# Designing a minibinder against Bacillus 3-oxoacyl-ACP synthase

Target, 3-oxoacyl-ACP synthase from Bacillus: MPEQCAVIREIIKEKNKVTWPILTTEEKELIENMLLCSLLSEEEILITYYEDDYLLTSYMTVVDIDPLNSAVVCTDAFYNRLILKFIDIIDVK

Starting minibinder: NNAMRALQEGEAFYFMIMRRINQKKRRLERSGGDREMIRKLERLARKQRATHRQIQAMIRALRAAQ

The two are predicted to dock like this:
Amino acid sequence: MPEQCAVIREIIKEKNKVTWPILTTEEKELIENMLLCSLLSEEEILITYYEDDYLLTSYMTVVDIDPLNSAVVCTDAFYNRLILKFIDIIDVK
Amino acid sequence: NNAMRALQEGEAFYFMIMRRINQKKRRLERSGGDREMIRKLERLARKQRATHRQIQAMIRALRAAQ
């Protein structure tokens, strides 16, 4: 990778460092409903979530719900499997 | 302690998910509903109840060991 690309990625990572937002009960309910709808309809949704203190946003389809681990199992557009803790999800569209 | 906390969090998550499943099922039934979607919700609910029984058994085992 070119050295300039690595420097640009580091700047973007630092700019995207955020504190945990506090979600209202209504926001949590919307997230829950959107996750359930994605699972049932097999439709992609846009999920914003924390990973290592950064907010990331990606299109994913929910493929399973796992209460034992308080998590949802998703696949992205490249069919990579991601396991997201519910508490790490802050928005779905 | 961490194991009990994780199981209790899973049980709380189970109740949240079941609340959403039941709400959606009721809306579909009132609207003359999509029978296929109602059956999907019922299957999902059965899967979640089975997981909940596992969580409850684990909680009971941890409490008995205390």

All structures and outcomes below are a model's predictions, and none has been checked by experiment.

## 1. M37R

Met37, on the binder's second helix, rests against target Leu40. Changing it to arginine is predicted to weaken binding greatly. The model finds no reliable binding position, possibly because a charged group is a poor partner for leucine.

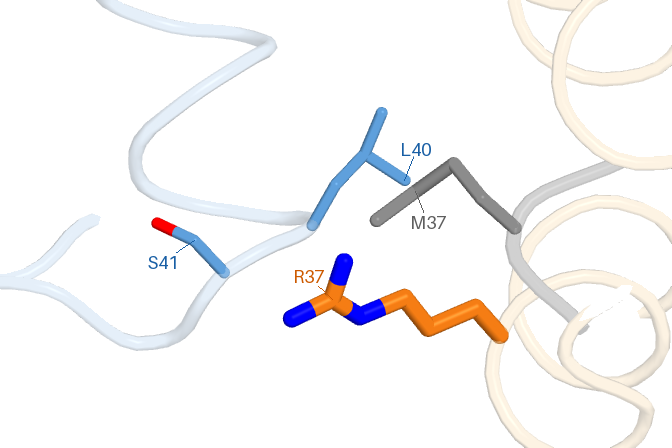
M37R near target Leu40 and Ser41, with the old side chain gray, the new one orange and target residues blue. Dashes in these pictures mark polar contacts in a single prediction; the description keeps to bonds found in a majority of the models.

## 2. M37F

Phenylalanine now replaces the same methionine beside target Leu40. This design is less likely to bind, by the model, than the starting one. Its placement is uncertain, but the loss is milder than with arginine, suggesting that nonpolar character helps while methionine's flexible shape also matters.

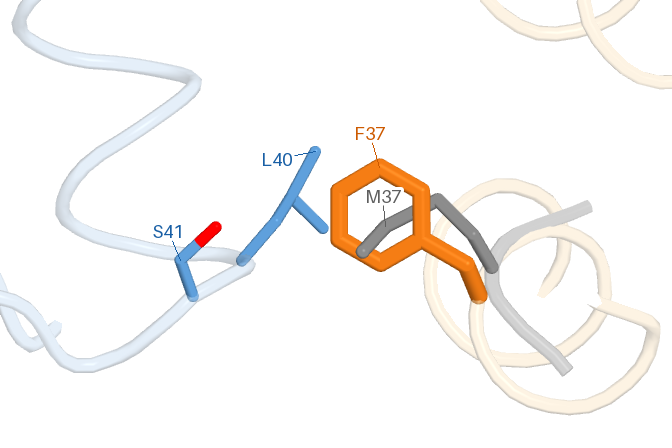
M37F beside target Leu40 and Ser41.

## 3. K40W

Binder Lys40, which hydrogen-bonds to the backbone of target Leu40, becomes tryptophan. The modelled interface deteriorates sharply. No dependable arrangement emerges; a rigid indole probably cannot reproduce the reach of lysine's amino group.

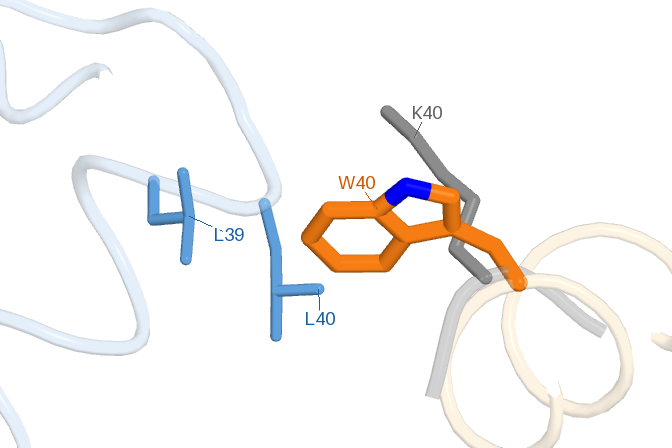
K40W overlaid on the earlier design's pose, with target Leu39 and Leu40.

## 4. K47E

Binder Lys47 forms a salt bridge with target Asp64, and glutamate reverses its charge. The change is predicted to destabilize the complex. Glu47 finds no lasting partner, and binder Gly10 loses its backbone hydrogen bond to target Ser70. Replacing attraction with repulsion is the likely cause.

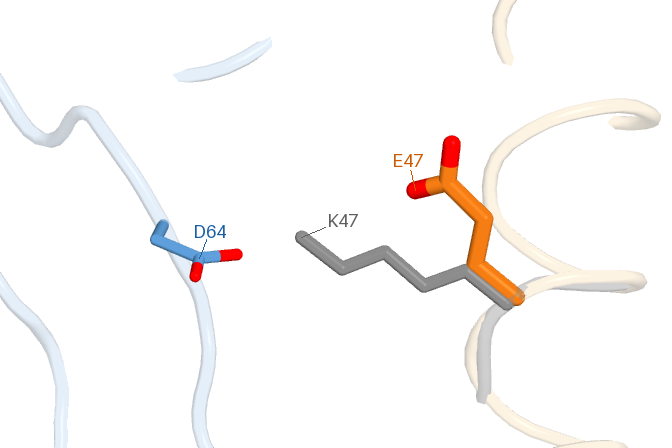
K47E and target Asp64.

## 5. Y14H

On the binder's first helix, Tyr14 lies against target Pro67. With histidine here, predicted binding is much weaker. The model cannot place the binder with confidence. Proline often packs well on aromatic faces, and histidine's smaller, more polar ring may serve it poorly.

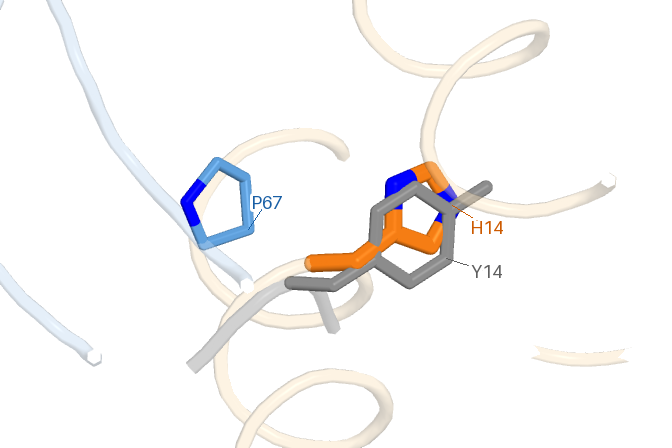
Y14H next to target Pro67.

## 6. I55F

Binder Ile55, which touches Pro67 and Leu68 in a target loop, becomes phenylalanine. The model rates this design far less likely to bind. No trustworthy contacts can be read, though the ring may be too bulky to sit against the loop.

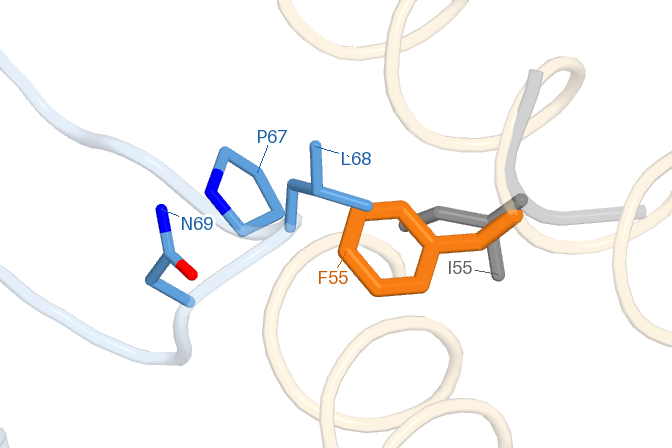
I55F superimposed on the earlier pose, with target Pro67, Leu68 and Asn69.

## 7. I55Y

Tyrosine takes the place of binder Ile55 against target Pro67 and Leu68. The complex is predicted to be strongly destabilized. Its geometry is again unresolved, and the two aromatic results together suggest that this spot suits a compact aliphatic side chain.

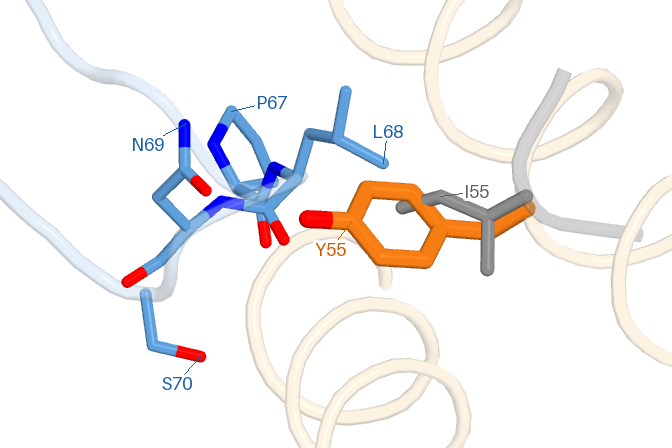
I55Y overlaid on the earlier pose, with target Pro67, Leu68, Asn69 and Ser70.

## 8. E9L+M37W

Binder Glu9, whose backbone hydrogen-bonds to target Ser70, becomes leucine, while Met37, against target Leu40, becomes tryptophan. Together they are predicted to weaken binding severely. There is no convincing pose to inspect. Trouble with tryptophan would fit the earlier replacements of Met37, but the two effects cannot be separated.

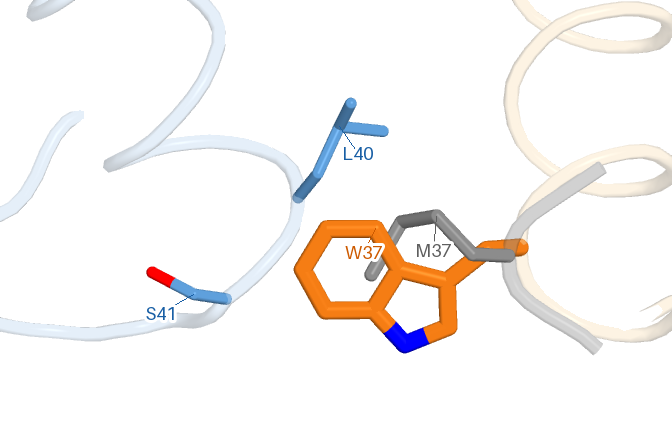
M37W with target Leu40 and Ser41.

## 9. F13T

Binder Phe13 spreads across target Ile65, Asp66, Pro67, Ser70, Ala71 and Phe86. Changing it to threonine leaves predicted binding about the same, so the starting design is kept.

Thr13 touches target Pro67, Ser70 and Phe86 and hydrogen-bonds to Ser70. Binder Ile17 gains contact with Pro67, while binder Gly10 loses its bond to Ser70. The gains may offset the losses, and the large ring appears dispensable.

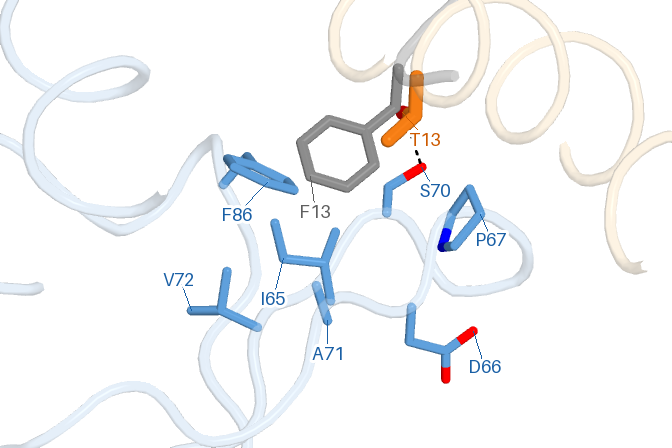
F13T among target Ile65, Asp66, Pro67, Ser70, Ala71, Val72 and Phe86.

## 10. A6L+I17L

Binder Ala6 only grazes target Leu68, and binder Ile17 sits against target Ile65. Both become leucine, and the modelled interface deteriorates.

Leu6 makes no persistent contact, while Leu17 still meets Ile65. Binder Gly10 loses its bond to target Ser70, and binder Met16 loses contact with target Phe86. The first helix may have shifted, though either change could be responsible.

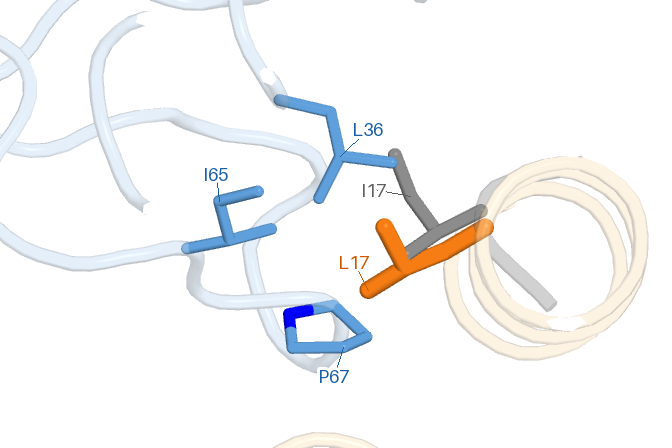
I17L with target Leu36, Ile65 and Pro67.

## 11. F13Y

This change adds a hydroxyl to binder Phe13, whose ring lies among target Ile65, Pro67, Phe86 and their neighbours. By the model, binding becomes far less likely. No reliable pose remains. Since small, polar threonine is tolerated, the likely problem is extra length or a hydroxyl buried without a partner.

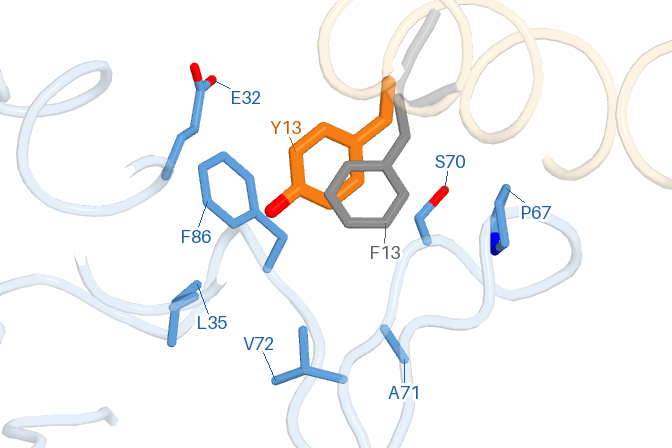
F13Y laid onto the earlier pose, with target residues including Glu32, Leu35, Val72 and Phe86.

## 12. I17F

Binder Ile17, in contact with target Ile65, becomes phenylalanine. This is predicted to strengthen binding, and it becomes the best design so far.

Phe17 keeps Ile65 and also reaches Leu35 and Leu36 on a target helix, while binder Gln48 gains contact with Ile65. The ring probably fills nonpolar space between the target's helix and strand that isoleucine and leucine leave open.

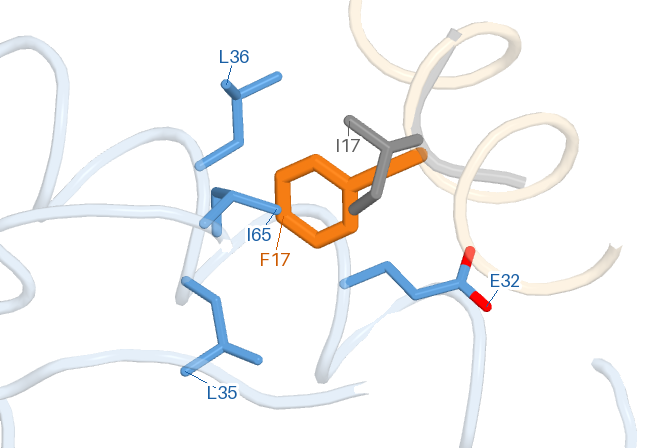
I17F with target Glu32, Leu35, Leu36 and Ile65.

## 13. K40W

With I17F carried forward, tryptophan again replaces binder Lys40, which still bonds to the backbone of target Leu40. The change is predicted to destabilize the complex greatly. The binder again lacks a well-defined position, so better packing elsewhere does not seem to relax this site's preference.

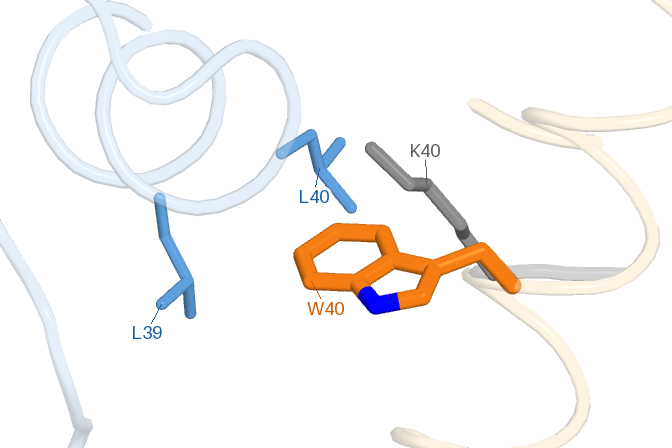
K40W superimposed on the earlier pose, beside target Leu39 and Leu40.

## 14. M16I

Binder Met16, which touches target Glu32 and Phe86, becomes isoleucine. The modelled interface improves, making I17F+M16I the best design so far.

Ile16 retains only Glu32, but binder Phe17 now reaches Phe86, and binder Gln48 hydrogen-bonds to the backbone of target Ile65. The benefit may be indirect, with a shorter side chain letting the neighbouring ring settle in.

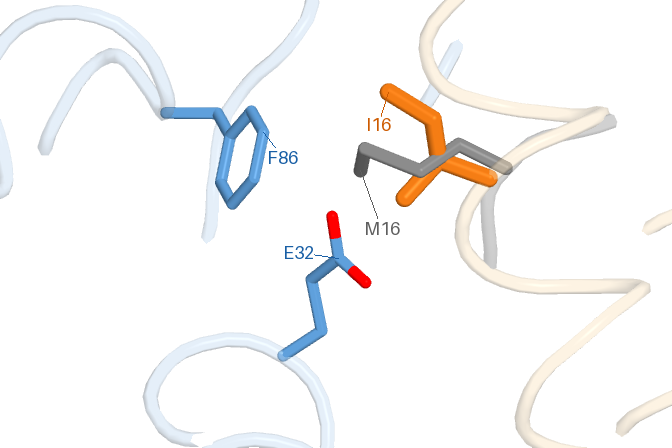
M16I near target Glu32 and Phe86.

## 15. L41A

Binder Leu41, which leans on target Leu40, is shortened to alanine. Predicted binding is far weaker than for the best design so far.

Ala41 still touches Leu40. Binder Phe13 gains target Ala71, binder Met37 gains target Ser41, and binder Lys40 forms a salt bridge with target Glu42, while the bond from binder Gly10 to target Ser70 disappears. These contacts do not readily explain so large a loss. Leucine may bury more surface or brace the binder's helices.

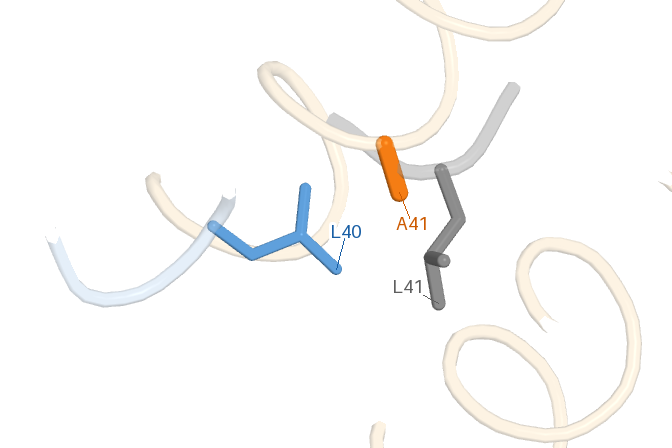
L41A and target Leu40.

## 16. E9A+Q48M

Binder Glu9, now only brushing target Ser70, becomes alanine. Binder Gln48, which touches target Ile65 and Pro67 and bonds to the Ile65 backbone, becomes methionine. The predicted stability of the complex is essentially unchanged, and neither change is kept.

The backbone of Ala9 hydrogen-bonds to Ser70, and Met48 keeps glutamine's packing without its hydrogen bond. That bond may be optional, although the two changes could be compensating for each other.

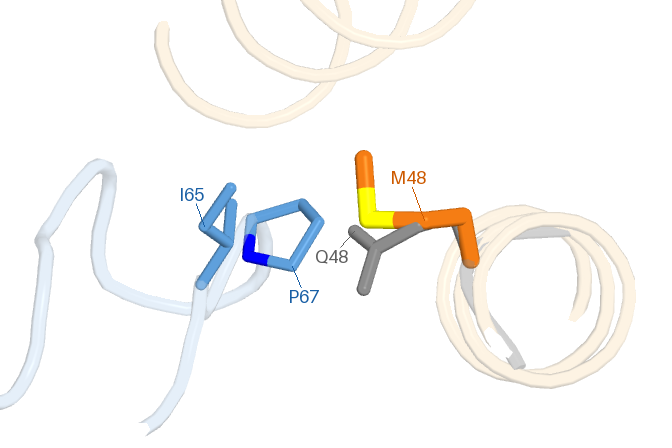
Q48M beside target Ile65 and Pro67.

## 17. K40R

Arginine replaces binder Lys40 at the backbone of target Leu40. By the model, this design is about as likely to bind as the best design so far, so lysine stays. Arg40 makes the same hydrogen bond. Set beside the tryptophan results, this suggests that the site suits a long, flexible, positively charged donor.

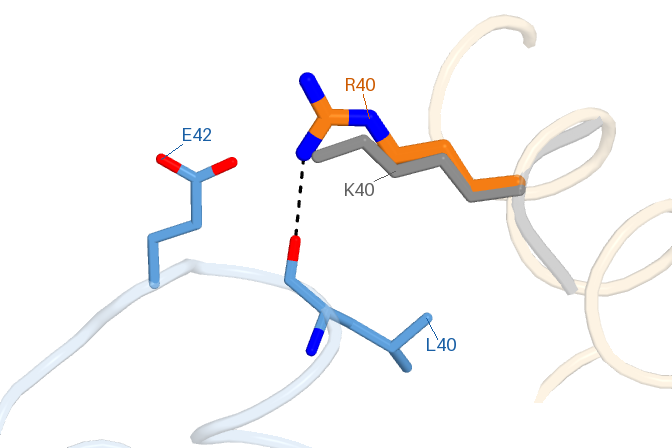
K40R with target Leu40 and Glu42.

## 18. F13V+Q48L

Binder Phe13, against target Ile65, Asp66, Pro67, Ser70 and Phe86, becomes valine. Binder Gln48, which touches target Ile65 and Pro67 and bonds to the Ile65 backbone, becomes leucine. The pair is predicted to stabilize the complex, and both changes are kept.

Val13 touches just Ser70 and Phe86, while Leu48 covers Ile65 and Pro67 without the hydrogen bond. Leucine may suit that nonpolar patch, and valine may leave more room for binder Phe17. Neither change is tried alone, so the credit belongs to the pair.

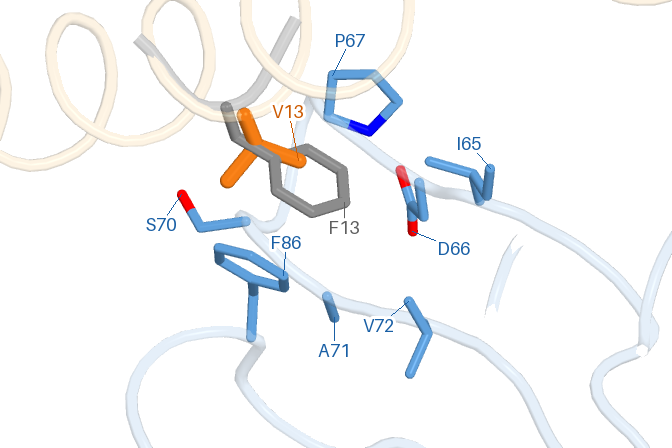
F13V among target Ile65, Asp66, Pro67, Ser70, Ala71, Val72 and Phe86.

## The resulting design

The best design overall carries F13V+M16I+I17F+Q48L. It is predicted to bind much more strongly than the starting design, and the model is confident of its interface.

Final sequence: NNAMRALQEGEAVYFIFMRRINQKKRRLERSGGDREMIRKLERLARKLRATHRQIQAMIRALRAAQ

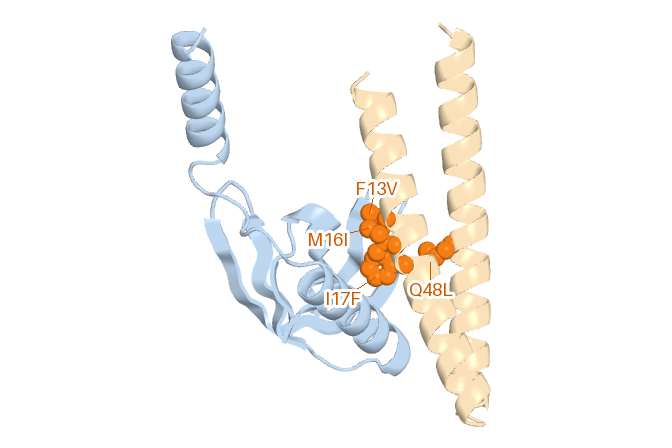
The whole final complex, with the target pale blue, the binder pale orange and side chains that differ from the start as orange spheres.

## What this target wants from a binder

The predictions favor a nonpolar centre built around binder Phe17, which in the final model touches target Leu35, Ile65, Val72 and Phe86. Around it they favor aliphatic binder residues: isoleucine at 16 and, as a pair, valine at 13 and leucine at 48.

Two further patches carry the modelled interface. Binder Tyr14, Thr51, Ile55 and Met58 cover the target loop at Pro67 and Leu68. Binder Ile21, Lys24, Met37, Leu41 and Leu44 cover the target helix at Leu36, Leu39 and Leu40. Among the residues tried there, the model prefers tyrosine at 14, flexible methionine at 37, leucine at 41 and compact isoleucine at 55.

For polar contacts, the predictions favor lysine at binder position 47, opposite target Asp64, and lysine or arginine at 40, bonding to the target backbone. The final model also pairs binder Arg20 with target Glu29 and Glu32, and the backbone of binder Gly10 with target Ser70, though neither binder position is varied.

The predictions argue against aromatic rings at binder positions 37 and 55, arginine at 37, tryptophan at 40, tyrosine at 13, histidine at 14, alanine at 41 and a negative charge at 47. They favor added bulk where there appears to be nonpolar space to fill, as at position 17.